# Building a binder for a DUF2949 domain protein

The target is a DUF2949 domain-containing protein from Nostoc.

Target sequence: MKATNQLVNFLEKELAISEKAISLALRHCEQTPNFLAMTLWQYGLITLDQLSEIFDWLEARGETNQFKIQNLY

Starting binder, a minibinder of 88 residues: PPKKLTKKQIERWKKIEKSVEEFKKEFQEYRKKLNGNISLSTASEFARKGFNKIVEKFKKDPDFDSDDQEYINFLFQEVLREIKRLLQ

Every structure and every binding outcome described here is a computer prediction; none has been measured.

## Helices 2 and 3 along the target's Trp41, Leu48 and Phe55

In which direction does L40T + Y71L + Q77N push predicted binding?

Downward, by a plain margin, so the starting design remains the working design. Leu40, on the binder's helix 2, rests on the target's Leu48. Tyr71 and Gln77, both on helix 3, rest on the target's Phe67 and Phe55. Each replacement still touches the same target residue, although the binder's Phe74 loses its contact with the target's Asn65. One likely factor is that threonine is smaller and more polar than leucine, so it offers the target's Leu48 less nonpolar surface. The three edits come together, so their shares can't be separated.

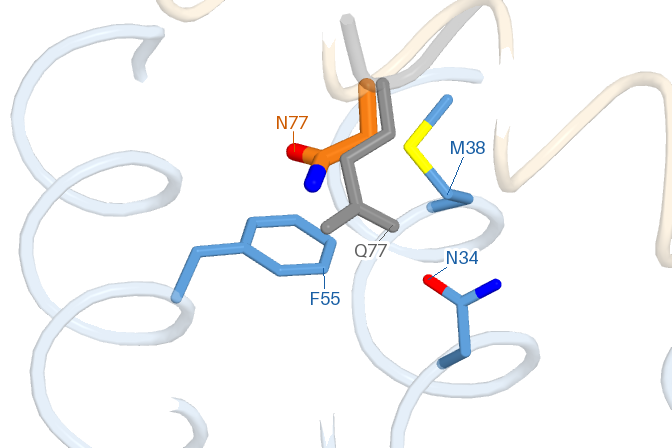
Close-up of Q77N, with the old side chain in gray, the new one in orange, and the target's Asn34, Met38 and Phe55 in blue. Here and below, any dashes link polar atoms that lie close in one sampled model; the text goes by what most predictions agree on, which may be fewer bonds.

Can you tell me whether F51Y + Q77M + K84L improves or worsens predicted binding to the target?

Neither; the mutant looks neutral and is not carried forward. Binder residue 51, on helix 2, lies against the target's Met38, Trp41 and Gln42 as phenylalanine and does the same as tyrosine. On helix 3, Met77 keeps Phe55 and adds the target's Asn34 and Met38. Lys84, near the end of that helix, has a salt bridge with the target's Asp49. Leu84 gives this up and settles on the target's Leu48 and Ser52 instead, while the binder's Leu80 gains Phe55. The added nonpolar contact may roughly pay for the lost charge pairing.

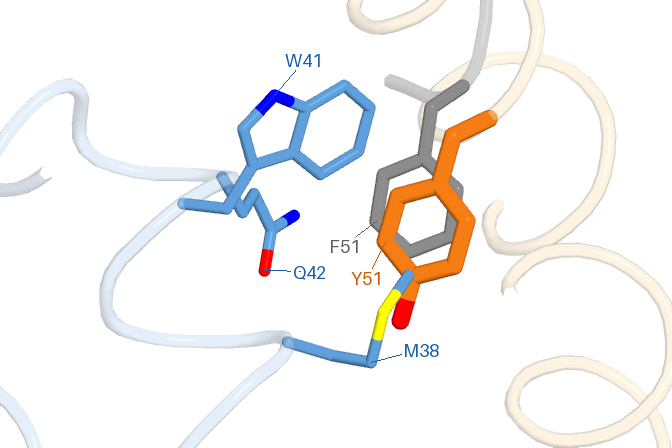
Close-up of F51Y with the target's Met38, Trp41 and Gln42.

Had the working design carried A47S + E70L, would it be predicted to hold the target more firmly?

No, less firmly, and the working design is unchanged. Ala47, on helix 2, sits against the target's Trp41, and Ser47 stays there. Glu70, on helix 3, lies against the target's Phe35 and Phe67, and Leu70 keeps both. The contact pattern therefore doesn't explain the drop. A tentative reason is that serine brings a polar hydroxyl to the face of Trp41, where alanine is purely nonpolar.

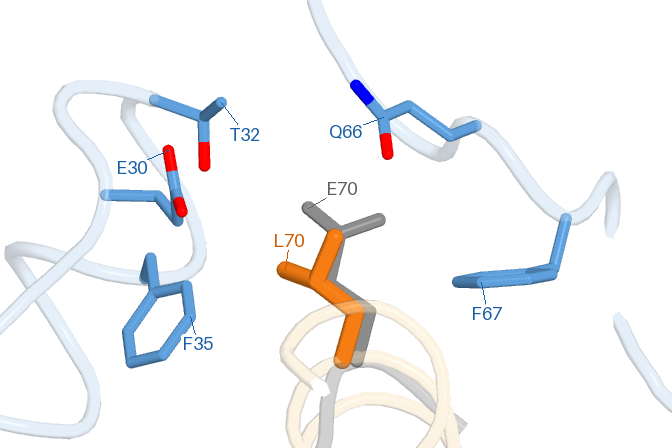
Close-up of E70L with the target's Glu30, Thr32, Phe35, Gln66 and Phe67.

## Position 51 and the Phe35 patch

Would you please tell me where the F51Y + Q69H mutant stands relative to the working design in predicted binding?

Ahead of it, by a plain margin, so this mutant becomes the new working design. Tyr51 keeps the three neighbors that Phe51 has on the target: Met38, Trp41 and Gln42. On helix 3, His69 stays against the target's Phe35, as Gln69 does. The one new contact is between the binder's Phe74 and the target's Lys68. Tyrosine keeps the aromatic ring and adds a hydroxyl, which may suit a site that mixes nonpolar residues with the polar Gln42. The gain belongs to the pair, since neither edit is tested alone.

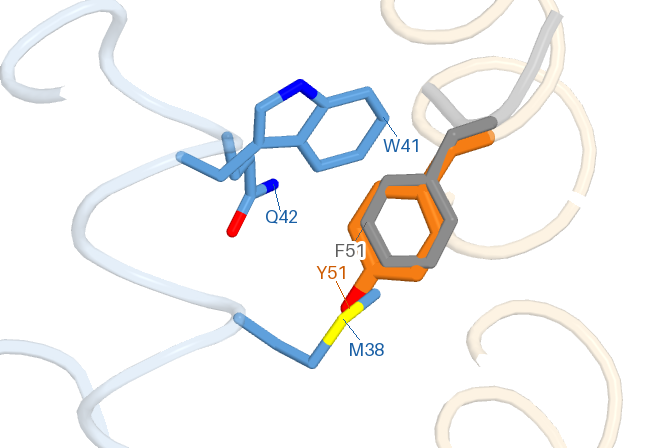
Close-up of F51Y with the target's Met38, Trp41 and Gln42.

When you have a moment, I would like to know how the S41K + Y51F + H69Q mutant compares with the working design in predicted affinity.

It falls plainly short, and the working design stays as it is. Two of these edits undo the changes just adopted at positions 51 and 69. Both restored side chains keep their target neighbors, but Phe74 loses its contact with the target's Lys68. Position 41, on helix 2, has no steady contact with the target as either serine or lysine. The drop therefore probably comes mostly from the two reversals, though the contacts don't show which matters more.

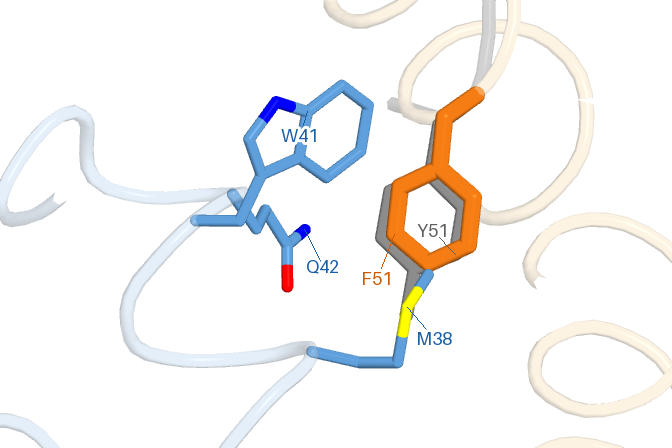
Close-up of Y51F with the target's Met38, Trp41 and Gln42.

Hypothetically, would K3N + E70L make this binder better or worse at binding the target, as modelled?

Neither better nor worse, so the edits are not kept. Lys3, in the loop at the binder's start, only grazes the target's Asn71, and Asn3 has no steady contact. Glu70 now has a hydrogen bond to the target's Thr32 as well as its packing on Phe35 and Phe67. Leu70 loses the hydrogen bond, keeps both phenylalanines and adds the target's Asn34. Nearby, the binder's Asn73 gains a hydrogen bond to Asn34, while Phe74 loses Lys68. Better nonpolar packing by leucine may be offsetting the lost polar contact.

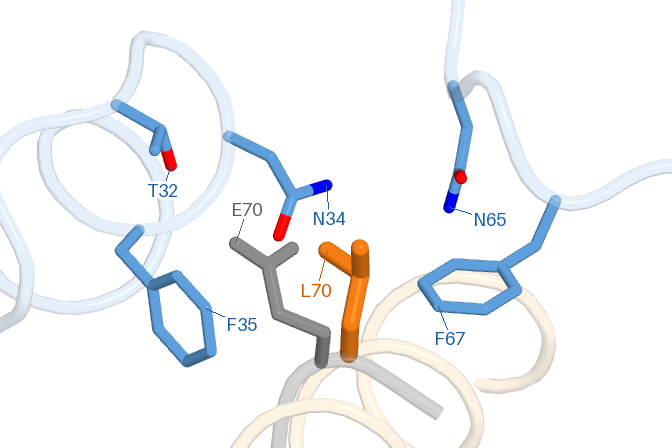
Close-up of E70L with the target's Thr32, Asn34, Phe35, Asn65 and Phe67.

## The starting loop, helix 2 and the Asp49 corner

In which direction does L5A + Y51L push predicted binding?

Downward, and by a large margin; the working design holds its place. Leu5, in the starting loop, packs against the target's Leu72, and Ala5 reaches nothing. On helix 2, Leu51 keeps Trp41 and Gln42 but loses the target's Met38. The damage spreads: the binder's Arg48 loses its hydrogen bond to the backbone of the target's Gln42, and Phe76 comes away from Trp41. Both new side chains are smaller than the ones they replace, which probably leaves less surface buried against the target.

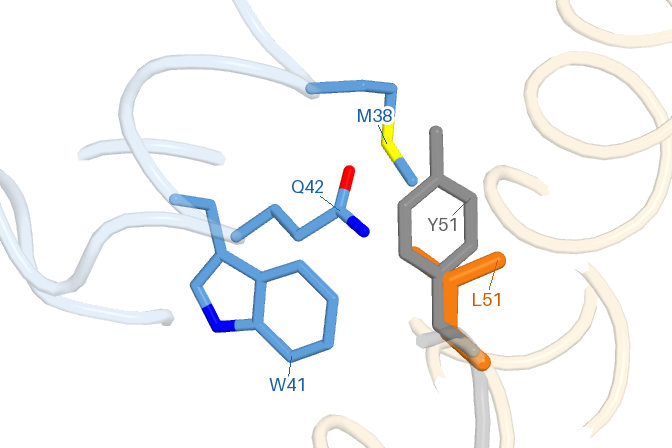
Close-up of Y51L with the target's Met38, Trp41 and Gln42.

Can you tell me whether K14Y + K84H improves or worsens predicted binding to the target?

It worsens it, by a large margin, and nothing is carried forward. Lys14, on helix 1, has no steady target contact in the working design. Lys84 packs on the target's Asp49 and Ser52 and forms a salt bridge with Asp49. The model gives no trustworthy placement for the mutant, so its new contacts can't be read. Histidine is mostly uncharged near neutral pH, so it is probably a weaker partner for Asp49, but the edit at position 14 may share the blame.

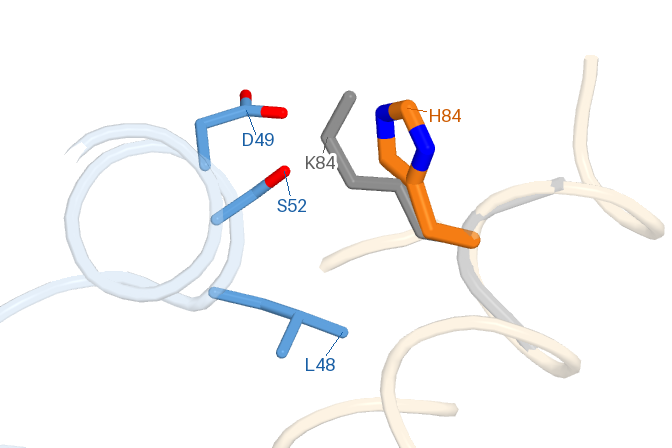
Close-up of K84H, with the mutant laid onto the earlier design's pose, and the target's Leu48, Asp49 and Ser52.

Had the working design taken on S66Q + K84I, would it be expected to grip the target more firmly?

No, less firmly, by a plain margin, and the working design is kept. Ser66, at the start of helix 3, packs on the target's Glu30; the longer Gln66 also reaches Phe35. At the other end of the helix, Ile84 swaps the Asp49 contact for Leu48 while staying on Ser52. Phe74 also loses the target's Lys68. The likeliest cost is the missing salt bridge, because isoleucine has no charge to offer Asp49.

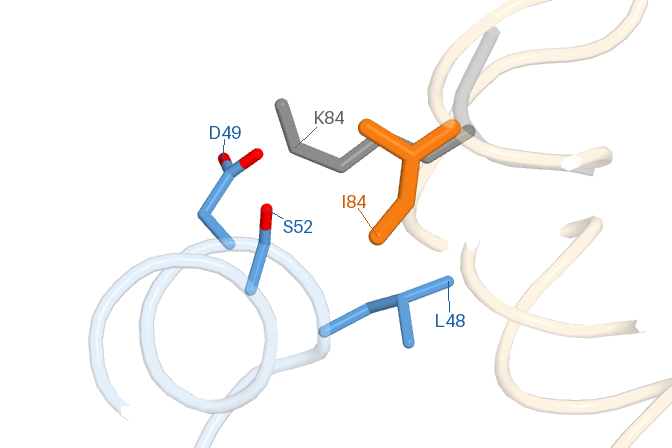
Close-up of K84I with the target's Leu48, Asp49 and Ser52.

## The Leu48 edge and the middle of helix 3

Would you please tell me where the P1F + L40F + F76L mutant stands relative to the working design in predicted binding?

Far behind it, so the working design is unchanged. Pro1, in the starting loop, has no steady target contact, and Phe1 merely brushes the target's Gln66. On helix 2, Phe40 moves off the target's Leu48 and onto Asp49. On helix 3, Phe76 packs on the target's Trp41, whereas Leu76 loses it and only skims Met38. Leucine is smaller and lacks an aromatic ring, which may be why it covers Trp41 poorly. The three edits can't be weighed separately.

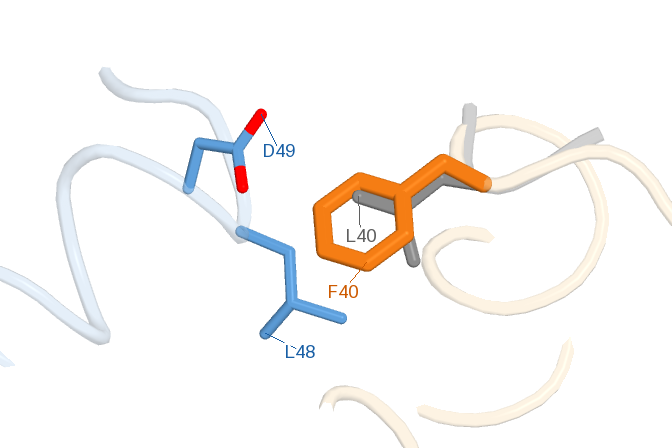
Close-up of L40F with the target's Leu48 and Asp49.

When you have a moment, I would like to know how the I10Y + S44W mutant compares with the working design in predicted affinity.

It falls far short, and the working design remains. Ile10, on helix 1, has no steady contact with the target. Ser44, on helix 2, does two jobs: it hydrogen-bonds to the target's Trp41 and packs on Leu48. The mutant has no dependable modelled pose, so what replaces those contacts is unknown. Tryptophan is far bulkier than serine and may simply not fit in that space, though I10Y could also contribute.

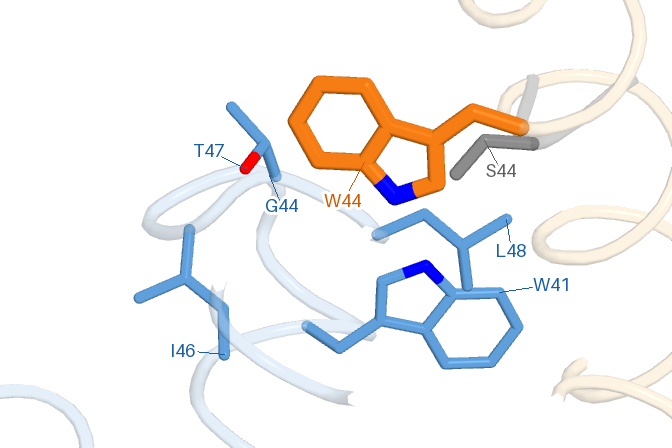
Close-up of S44W with the target's Trp41, Gly44, Ile46, Thr47 and Leu48.

Hypothetically, would P1S + E70L + Q77E make this binder better or worse at binding the target, as modelled?

Better, by a plain margin, and all three edits pass into the new working design. Position 1 has no steady target contact before or after. Leu70 gives up the hydrogen bond to the target's Thr32, keeps Phe35 and Phe67, and adds Asn34. Glu77 stays on the target's Phe55 but loses the hydrogen bond that Gln77 makes to Asn65. The binder's Asn73 gains one to Asn34. Leucine's nonpolar side chain probably suits the two phenylalanines better than a charged glutamate, yet E70L looks neutral beside K3N, so the credit stays with the combination.

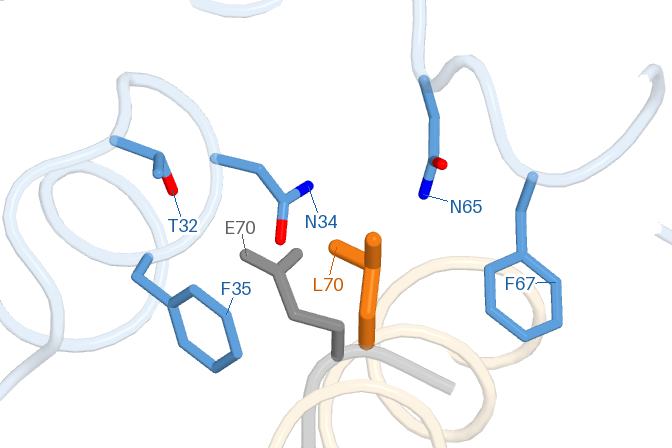
Close-up of E70L with the target's Thr32, Asn34, Phe35, Asn65 and Phe67.

## Helix 3 against Asn34, Met38 and Trp41

In which direction does S44L + S66V + N73W push predicted binding?

Downward, by a large margin, leaving the working design in place. All three original side chains form hydrogen bonds with the target: Ser44 to Trp41, Ser66 to Glu30, and Asn73 to Asn34. Asn73 also packs on Met38. No reliable pose emerges for the mutant, so its contacts are unknown. Leucine and valine side chains can't hydrogen-bond, so lost polar pairing is a reasonable suspect, but the edits can't be told apart.

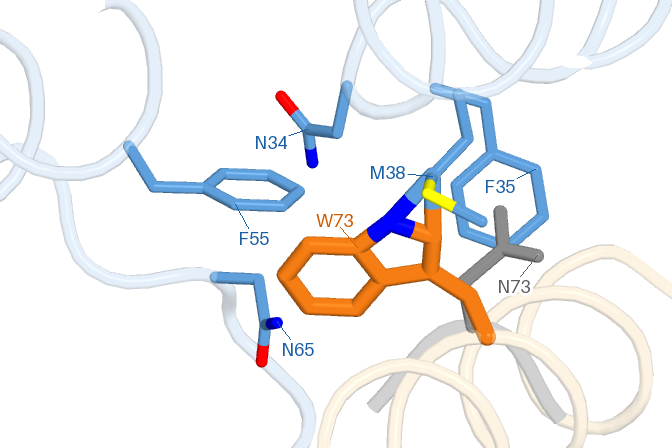
Close-up of N73W with the target's Asn34, Phe35, Met38, Phe55 and Asn65.

Can you tell me whether K3N + V55L + F76W improves or worsens predicted binding to the target?

It improves it, plainly, and the mutant becomes the working design. Trp76 keeps the target's Trp41 and adds Met38. The other two edits touch little: Asn3 grazes Leu72 where Lys3 grazes Gln70, and Leu55, on helix 2, brushes Gln42 where Val55 reaches nothing. Contacts also shift along the target's tail. Trp13, Leu70 and Tyr71 leave Phe67, while Leu5 gains Tyr73, Leu70 gains Lys68 and Tyr71 gains Ile69. Tryptophan's larger aromatic surface may account for part of the gain, though no edit is isolated.

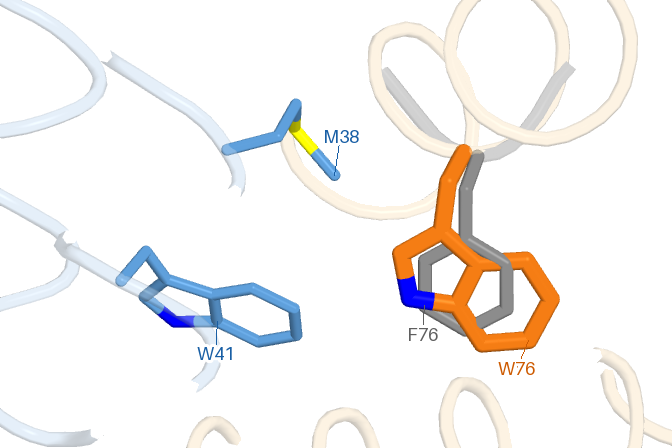
Close-up of F76W with the target's Met38 and Trp41.

Had the working design carried L5F + L40F + N73F, would it be predicted to hold the target more firmly?

No, far less firmly, and it stays unedited. Leu5 packs on the target's Leu72 and Tyr73, Leu40 on Leu48, and Asn73 on Met38 with a hydrogen bond to Asn34. The mutant has no pose that can be trusted, so the fate of these contacts is unclear. Phenylalanine's side chain can't replace the hydrogen bond to Asn34, which may be one cost among several.

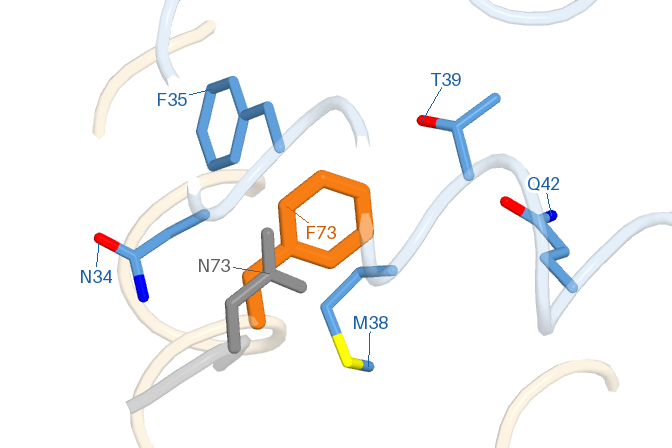
Close-up of N73F with the target's Asn34, Phe35, Met38, Thr39 and Gln42.

Would you please tell me where the L40E + Y51W mutant stands relative to the working design in predicted binding?

Far behind it, so neither edit is adopted. Glu40 still touches the target's Leu48, and Trp51 still lies on Met38, Trp41 and Gln42. Elsewhere, Trp13 and Leu70 gain the target's Phe67, but Leu5 loses Tyr73, Trp13 loses Ile69, and Ser44 loses Leu48. A charged glutamate is a poor match for nonpolar Leu48, which may be part of the trouble.

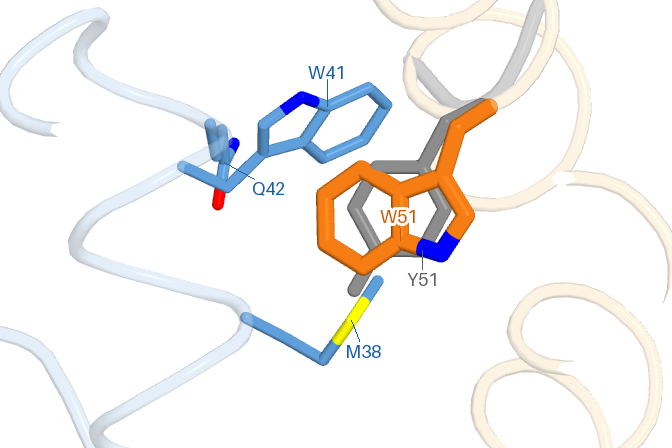
Close-up of Y51W with the target's Met38, Trp41 and Gln42.

The best design overall is therefore the one that took on K3N + V55L + F76W. It differs from the start by P1S, K3N, F51Y, V55L, Q69H, E70L, F76W and Q77E, and its predicted binding is far better.

Best design: SPNKLTKKQIERWKKIEKSVEEFKKEFQEYRKKLNGNISLSTASEFARKGYNKILEKFKKDPDFDSDDHLYINFLWEEVLREIKRLLQ

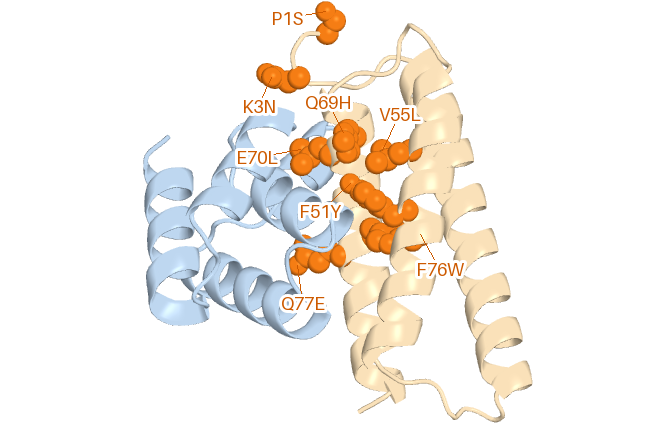
The whole final complex, with the target in pale blue, the binder in pale orange, and the side chains that differ from the start as orange spheres.

## What this target wants from a binder

The predictions favor a nonpolar and aromatic core around the target's Met38, Trp41 and Leu48, framed by polar and charged contacts. On helix 2, position 51 favors tyrosine: going back to phenylalanine, or on to leucine or tryptophan, appears only in mutants that fall behind. Leucine is the safest choice at position 40, since threonine, phenylalanine and glutamate all arrive in losing combinations. Small residues look best at 44 and 47. Arg48, never edited, hydrogen-bonds to the backbone of the target's Trp41 and Gln42 and is worth keeping.

On helix 3, position 76 favors a large aromatic side chain, with tryptophan in the best design and leucine in a much weaker one. Asn73 pairs with the target's Asn34, and both bulky aromatic replacements come with large predicted losses. Leucine at 70 is promising but unproven, as its mutants range from worse to better. Lysine at 84 matches the target's Asp49; histidine and isoleucine accompany losses, while leucine looks neutral in company. In the starting loop, Leu5 fits the target's Leu72 and Tyr73.

What to avoid, then, is bulk in place of Ser44 or Asn73, charge against Leu48, and shrinking the side chains at 5, 51 or 76. Because every mutant combines edits, these are leanings to test one at a time, not settled rules.